# Reviewing side-chain swaps in a minibinder for ExbD

The target is the biopolymer transporter ExbD.

Target sequence: MLTSTLVTVSAIDVILPKAGGKTENQTSVAVTITENSSFYIDKKEVSAAQLELELLTKVGVNKEKTVVIRGDQNVPYKLVMQVIDIANKNKLKMILAVKGK

Starting binder sequence: GNEEFRMELGKGYSISVRFEGEEQSVKAKSRALMYFTHALIKYLENFDSKEAKELRKELEEILKELEKVEDEYKVFKIMKKLKEIIIKIKKLLQ

Backbone model:
């Protein structure tokens, strides 16, 4: 069975409402990769070198929060893979959210 | 609805892909599937069995196909191949 979303409300709030998302840090942590090759964890810019440590801090001790990885289709592929590799290495739940046009 | 691919990789650990927006372009679909395929390849690198190596080779070929895809029909065919590989991976993880 194919569903339209697994974490619909939180991911949609982060992606769609630009001014006033309702995402609580109880269920997910957003990692955003920009066209300028910057990484953000939620609202905080982080360097590639700090990305793993900061992400692990945000997902919590029990790794309960899902990592929502966001980048538009113009973001360099390898930057998204750096985040995916970190999530795989640490066995984190991840959702790859790719917005089309 | 949006199509999605989901793989449970262990206890409390998974990867899924969600296509968002009204209509996803061939490029957007291809990139999402490339990310998913790459994640599976990297996960399978933790296994040395012959089966895992063969599955990685299949996934690497899928990645190459996704880099070249230009139409919805080819994306659909690749999605079907990927679903078959996912079933094989699930059996390997049992």
């Amino acid at each position: 069975m194919l569903t339209s979303t697994l974490v619909t409300v939180s991911a949609i709030d982060v992606i769609l409402p630009k001014a006033g998302g309702k995402t609580e840090n109880q269920t997910s942590v957003a990692v955003t990769i920009t066209e300028n090759s910057s990484f953000y964890i939620d609202k905080k810019e982080v360097s590639a070198a700090q990305l793993e440590l900061e992400l692990l801090t945000k997902v919590g001790v029990n790794k309960e929060k899902t990592v929502v990885i966001r980048g538009d289709q113009n973001v360099p592929y390898k930057l998204v893979m750096q985040v995916i590799d970190i999530a795989n290495k640490n066995k984190l739940k991840m959702i790859l959210a790719v917005k089309g046009k | 609805g949006n199509e999605e691919f989901r793989m449970e990789l262990g206890k409390g650990y998974s990867i899924s892909v969600r296509f968002e927006g009204e209509e996803q372009s061939v490029k957007a679909k291809s990139r999402a599937l490339m990310y998913f395929t790459h994640a599976l390849i990297k996960y399978l690198e933790n296994f040395d069995s012959k089966e895992a190596k063969e599955l990685r080779k299949e996934l690497e070929e899928i990645l190459k196909e996704l880099e070249k895809v230009e139409d919805e029909y080819k994306v659909f065919k690749i999605m079907k191949k990927l679903k078959e590989i996912i079933i094989k991976i699930k059996k390997l993880l049992q």

All structures and binding effects described here, however plausible, are computed predictions rather than measurements.

## Arg31→Tyr

In the binder's first helix, Arg31 hydrogen-bonds to the backbone of target Gln73 and Val75 and rests against Tyr77. Swapping it for tyrosine is predicted to impair binding. No reliable binding mode emerges, perhaps because a rigid ring cannot reach the target backbone as arginine does. The starting design remains the parent sequence, the best so far and the basis for the next mutant.

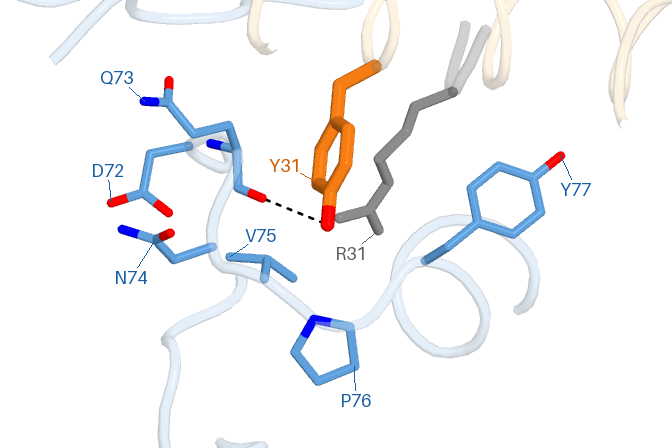
Arg31→Tyr, with the old side chain in gray, the new one in orange and target residues, including Gln73, Val75 and Tyr77, in blue. In every panel, a dashed line is a polar contact in that particular model; the description keeps to bonds found in a majority of the models.

## His38→Met

Further along that helix, His38 hydrogen-bonds to target Tyr77 and touches Met81. With methionine here, the modelled interface improves, and the swap is carried forward. The binder shifts, and Met38 meets target Tyr77, Val80, Met81 and Ile84. A flexible, nonpolar chain probably suits this hydrophobic helical face better than a polar ring.

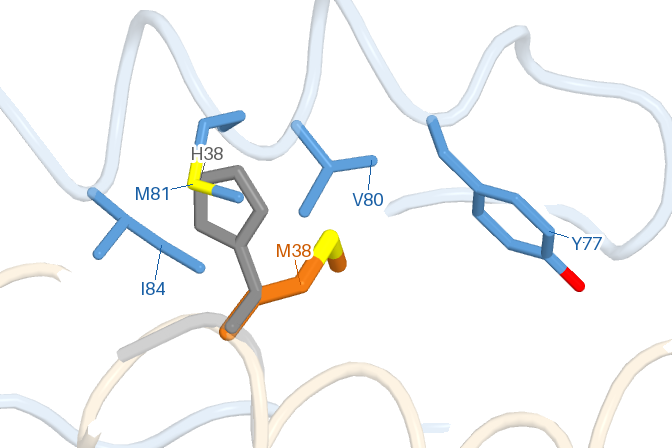
His38→Met beside target Tyr77, Val80, Met81 and Ile84, with the old binder superimposed on the new pose.

## Arg18→Phe

Arg18, in the binder's second strand, pairs through its backbone with target Leu96 and Val98 and leans on Ile95. Phenylalanine is expected to leave affinity about the same and is not kept. Those contacts survive a shift in pose, suggesting that the backbone does the main work here.

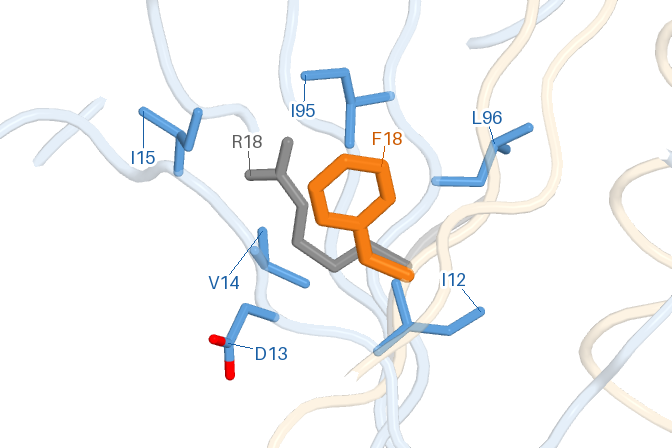
Arg18→Phe near target Ile95 and Leu96, with the old binder overlaid on the new pose.

## Arg31→Met

Binder Arg31 now lies against target Gln73 and Val98 and hydrogen-bonds to the backbone of Lys99. Methionine is expected to reduce affinity sharply, and the complex cannot be modelled with confidence. Like tyrosine, it lacks the charged, hydrogen-bonding guanidinium group that this position appears to need.

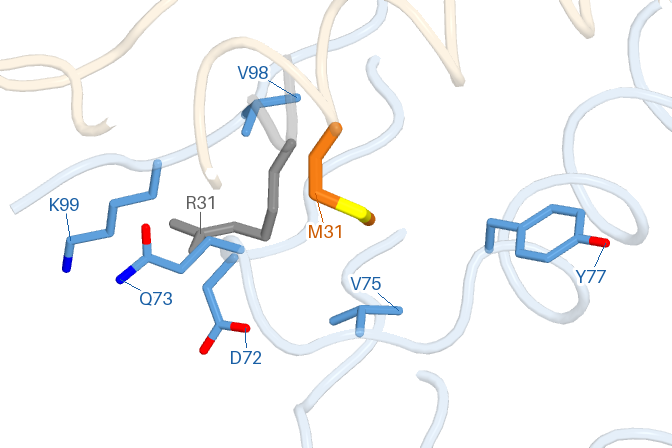
Arg31→Met among target Gln73, Tyr77, Val98 and Lys99.

## Arg6→Tyr, Ser16→Met and Ala28→Ser

Arg6, in the binder's first strand, grazes target Asp13 and Val14. Second-strand Ser16 pairs with target Met94 and Leu96, and first-helix Ala28 sits against target Gly100. Together the swaps are predicted to impair binding severely, leaving no dependable pose. Crowding at position 16 or 28 is possible, but no single swap can be blamed.

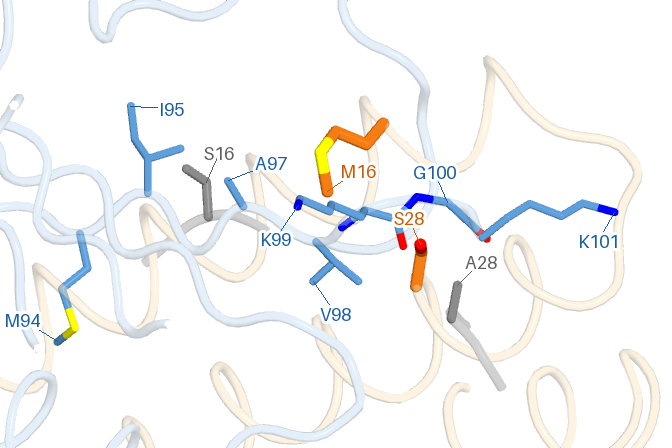
Ser16→Met and Ala28→Ser near target Met94, Ile95 and Gly100, with the mutant placed on the parent's pose.

## Phe5→Ile and Tyr13→Gln

Phe5, in the binder's first strand, has no stable target contact, while second-strand Tyr13 hydrogen-bonds to target Asn88 and touches Leu92. This pair is expected to enhance affinity and joins the parent sequence. In a shifted pose, Ile5 reaches target Ile12 and Gln13 lies along target Lys91. Either the new hydrophobic contact or the more flexible polar side chain could be responsible.

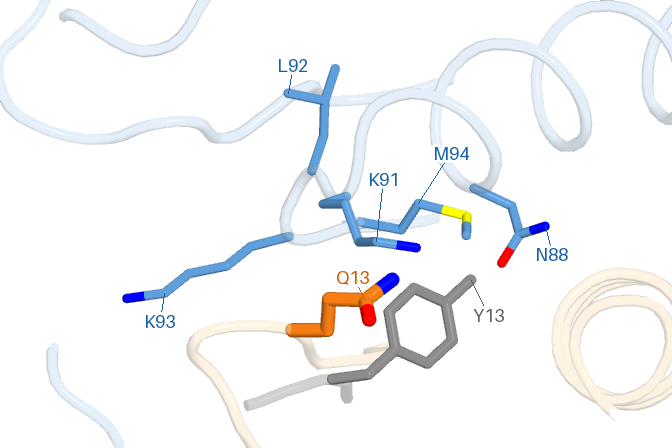
Tyr13→Gln beside target Asn88, Lys91 and Leu92.

## Tyr35→Trp

From the binder's first helix, Tyr35 nestles among target Tyr77, Val80, Leu96 and Val98. Tryptophan makes little difference to predicted binding, so tyrosine stays. The larger ring trades target Tyr77 for Gly71, and binder Ser25 exchanges its bond to target Gly100 for one to Gln73. Gains and losses seem to cancel.

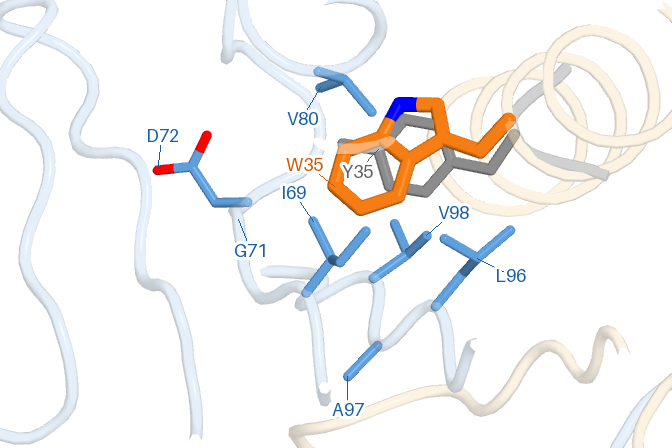
Tyr35→Trp among target Gly71, Val80, Leu96 and Val98.

## Ser25→Trp

Ser25, in a binder loop, hydrogen-bonds to the backbone of target Gly100 and touches Lys101. The modelled interface deteriorates with tryptophan. Trp25 finds no lasting contact, and binder Glu20 also loses its backbone bond to target Gly100. The bulky ring may keep this end of the target from lying close.

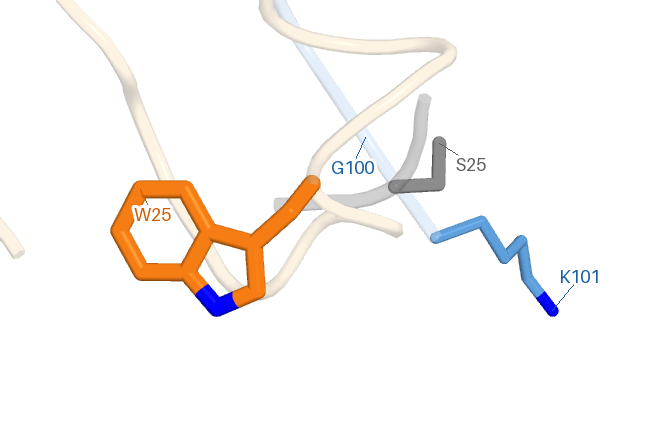
Ser25→Trp next to target Gly100 and Lys101.

## Glu67→Asp and Lys83→Arg

Glu67, in the binder's second helix, does not engage the target, and third-helix Lys83 touches target Val14. Predicted affinity holds steady under these charge-preserving swaps, and neither is retained. Arg83 hydrogen-bonds to the backbone of target Ala11, apparently without net benefit.

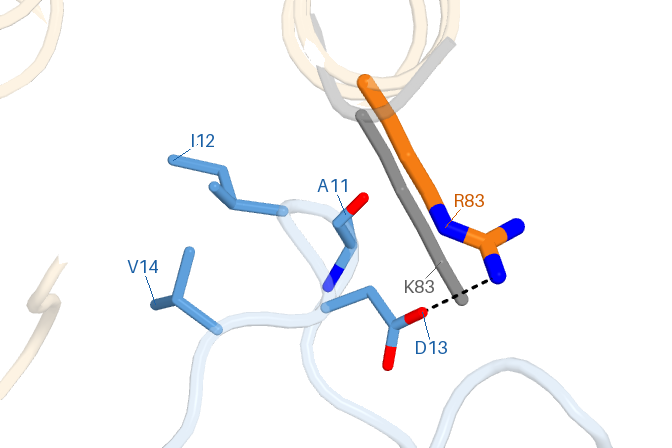
Lys83→Arg near target Ala11 through Val14.

## Arg6→Tyr, Glu8→Asn and Leu33→Met

The binder's first-strand Arg6 and Glu8 rest on target Leu16, and first-helix Leu33 brushes target Ile12. The modelled interface is about as good after the swaps, so the parent sequence stands. Tyr6 and Asn8 only skim target Val14 and Asp13, respectively, and Met33 has no persistent partner. These contacts with the target's N-terminal stretch look dispensable.

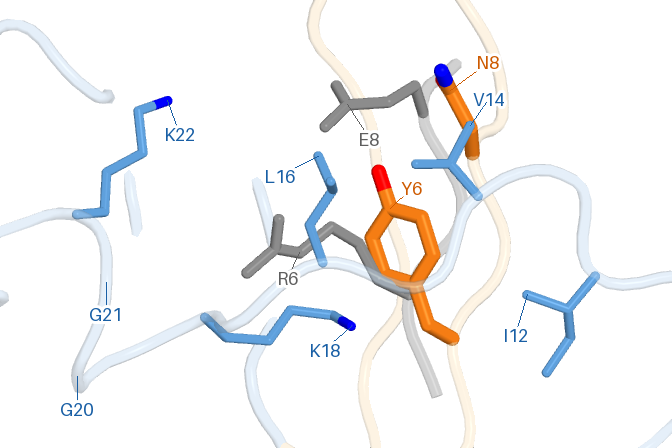
Arg6→Tyr and Glu8→Asn near target Ile12, Val14 and Leu16.

## Arg6→Ser, Phe19→Tyr and Met79→Lys

Binder Arg6 touches target Leu16, second-strand Phe19 meets target Val98, and third-helix Met79 lies against target Ala11 and Ile12. This mutant is predicted to improve binding and becomes the parent sequence. Tyr19 keeps the Val98 contact as the pose shifts, while binder Ser6, Lys79 and Ile5 let go of the target's N-terminal stretch. The contacts do not explain the gain, and no swap can be credited alone.

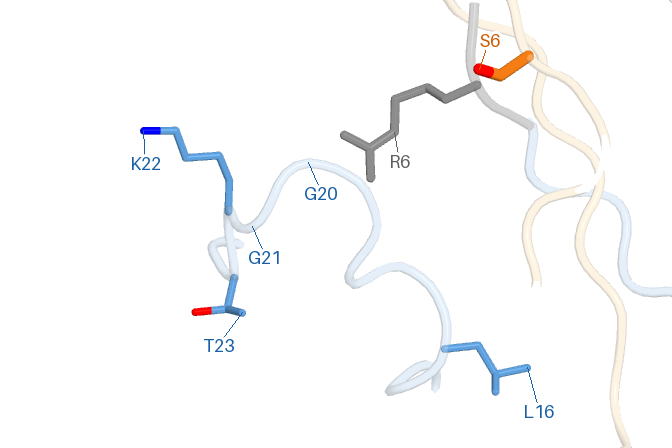
Arg6→Ser near target Leu16 and Gly20 through Thr23.

## Gln13→Phe, Ser25→Ala and Ala32→Lys

Binder Gln13 contacts target Lys91, Ser25 bonds to target Gly100, and first-helix Ala32 just reaches target Val98. A large drop in affinity is expected for this combination. Phe13 adds target Met94 and Lys32 presses on Val98, but Ala25 disengages. The shifted binder also loses Arg31's bond to target Lys99 and Tyr35's contact with target Tyr77. The long lysine may wedge the helix away, though its effect is not isolated.

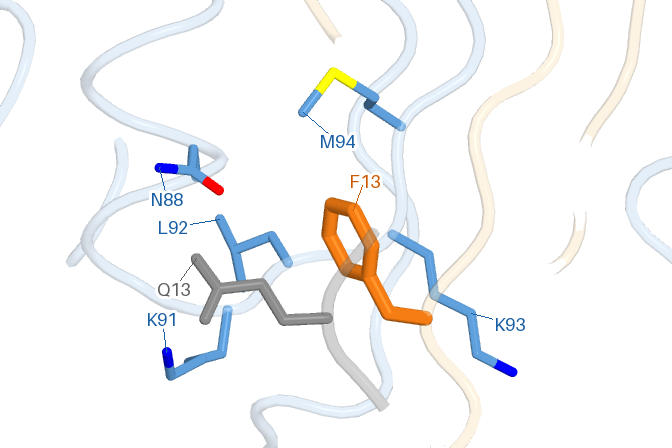
Gln13→Phe beside target Lys91 and Met94.

## Ser16→Arg and Tyr35→Trp

Binder Ser16 pairs with target Met94 and Leu96, while Tyr35 sits between the target's helix and strand. Predicted binding is essentially unchanged, and the swaps are not carried forward. Arg16 preserves the backbone pairing, which probably explains why it is tolerated. Trp35 leaves target Tyr77 for Ile69, Arg70 and Gly71, with no evident advantage.

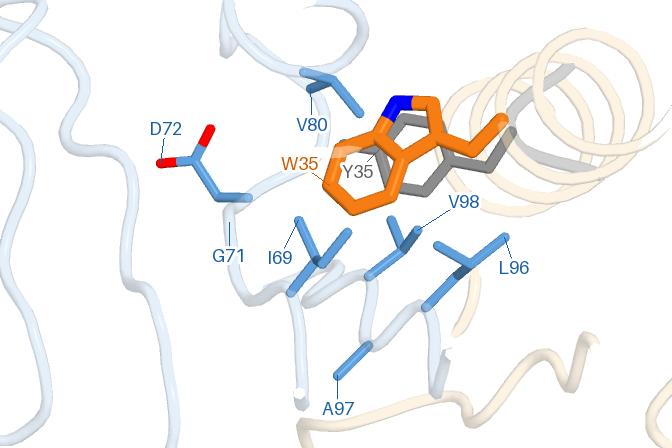
Tyr35→Trp among target Ile69, Gly71, Val80 and Leu96.

## Glu3→Phe and Glu4→Gly

Neither glutamate, where the binder's first strand begins, has a regular partner on the target. Replacing them is expected to reduce affinity. The new residues make no steady contact either, but binder Arg31 loses its bond to target Lys99, and binder Arg18 approaches the like-charged target Arg70. The cause may be indirect, such as a strand loosened by glycine or the loss of negative charge.

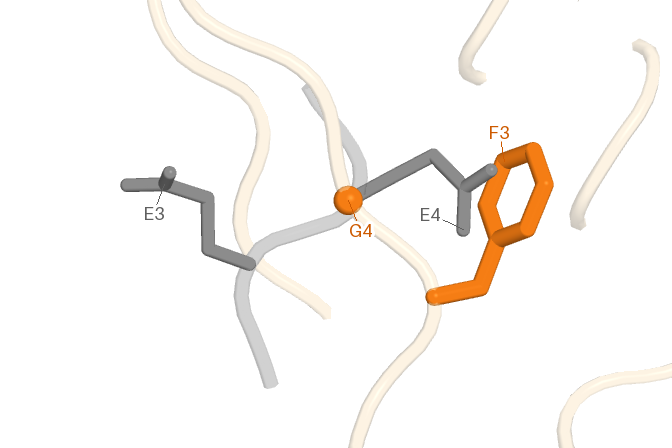
Glu3→Phe and Glu4→Gly, with the old binder overlaid on the new pose and no target residue close enough to draw.

## Ala32→Leu and Met38→Glu

Binder Ala32 lightly touches target Val98, and Met38 covers target Tyr77, Val80, Met81 and Ile84. Here the modelled interface deteriorates. Leu32 contacts target Leu96, Ala97 and Val98, but binder Ser25 and Ala28 part from target Gly100. Glu38 hydrogen-bonds to target Tyr77 while giving up Val80 and Ile84. Charge on a hydrophobic patch, bulk at position 32, or both could account for the loss.

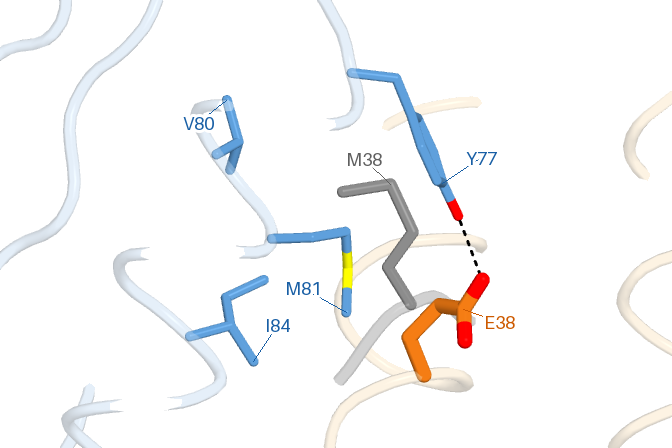
Met38→Glu facing target Tyr77, Val80, Met81 and Ile84.

## Tyr35→Ile, Ala39→Leu and Asn46→Ser

Along the binder's first helix, Tyr35 bridges the target's helix and strand, Ala39 grazes target Ile84, Met94 and Leu96, and Asn46 hydrogen-bonds to target Asn88. These swaps are predicted to impair binding greatly, and no convincing complex forms. Removing the ring, crowding position 39 and shortening a hydrogen-bonding side chain are all plausible causes.

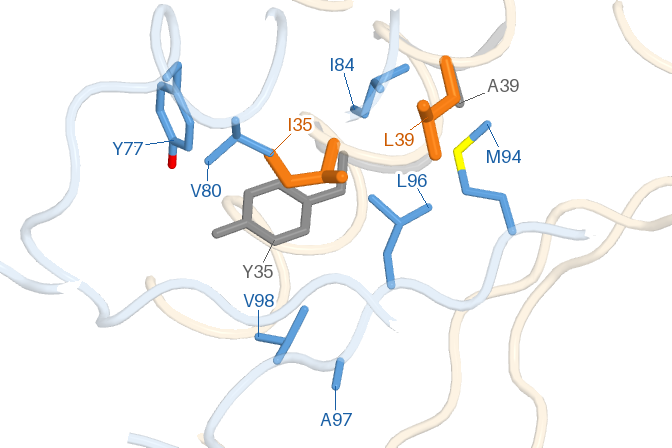
Tyr35→Ile and Ala39→Leu near target Val80, Ile84 and Leu96, with the mutant placed on the parent's pose.

## Arg18→Phe and Lys83→Arg

Binder Arg18 pairs with target Leu96 and Val98, and Lys83 now has no consistent target contact. Expected affinity is much the same for this mutant, leaving the parent sequence in place. Phe18 keeps the pairing and adds target Pro17 and Ile95, again suggesting that the side chain here matters less than the backbone.

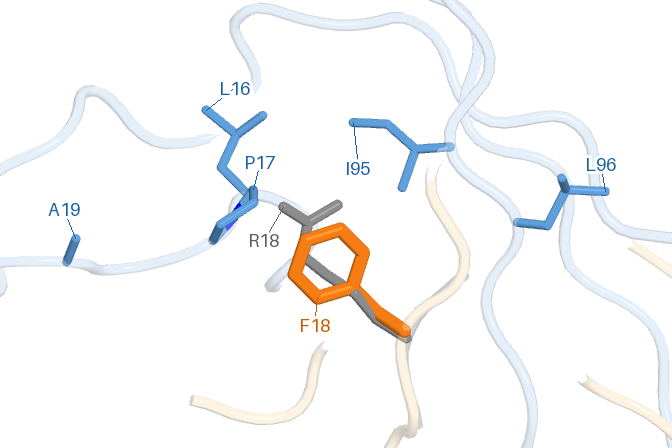
Arg18→Phe beside target Pro17, Ile95 and Leu96.

## Glu67→Asp

Binder Glu67 still lacks a stable contact with the target. Shortening it has no appreciable effect on predicted binding, and glutamate is kept. Asp67 likewise stays out of the interface, the likely reason for the tie.

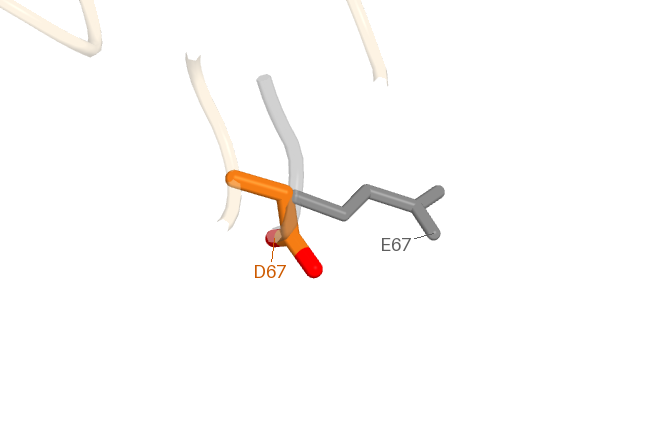
Glu67→Asp, with no target residue near enough to show.

## Ser16→Pro, Gln24→Leu and Ala39→Ile

Binder Ser16 pairs with target Met94 and Leu96, loop residue Gln24 brushes target Gly100, and Ala39 skims target Ile84, Met94 and Leu96. The modelled interface deteriorates drastically, with no trustworthy pose. Proline lacks the amide hydrogen used in strand pairing, and isoleucine may crowd position 39, but the swaps' effects cannot be separated.

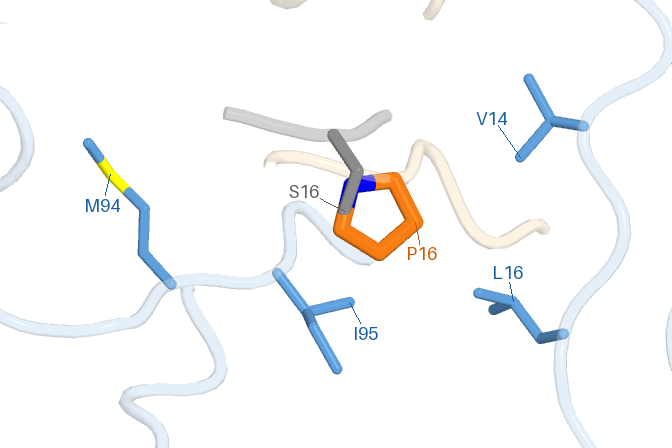
Ser16→Pro near target Met94 and Ile95.

## The resulting design

The best design overall carries Phe5→Ile, Arg6→Ser, Tyr13→Gln, Phe19→Tyr, His38→Met and Met79→Lys. Its interface is modelled with confidence, and it is predicted to bind far better than the starting design.

Final binder sequence: GNEEISMELGKGQSISVRYEGEEQSVKAKSRALMYFTMALIKYLENFDSKEAKELRKELEEILKELEKVEDEYKVFKIKKKLKEIIIKIKKLLQ

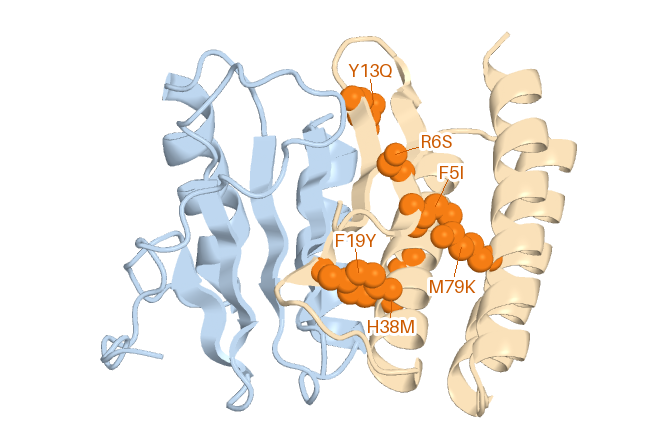
The whole final complex, with the target in pale blue, the binder in pale orange and side chains that differ from the start as orange spheres.

## What ExbD wants from a binder

The predictions favor a binder strand that pairs with target Met94, Leu96, Val98 and Gly100 through the backbones of binder Ser14, Ser16, Arg18 and Glu20. Positions 16 and 18 tolerate some side-chain variation, and acidic Glu20 adds a salt bridge to target Arg70.

They also favor an adjoining helix with arginine at 31 to reach the target backbone, an aromatic ring at 35, and a flexible hydrophobic residue such as methionine at 38 to cover target Tyr77, Val80, Met81 and Ile84. At the polar edge of this patch, binder Lys42 forms a salt bridge with target Asp85, and binder Asn46 hydrogen-bonds to target Asn88.

The clearest things to avoid are replacing binder Arg31 and adding bulk at 25. Evidence from combined swaps, which is less certain, also argues against proline at 16, negative charge at 38, larger residues in place of Ala28, Ala32 or Ala39, and replacing Glu3 and Glu4 together. Extra contacts with the target's N-terminal stretch bring no consistent predicted benefit.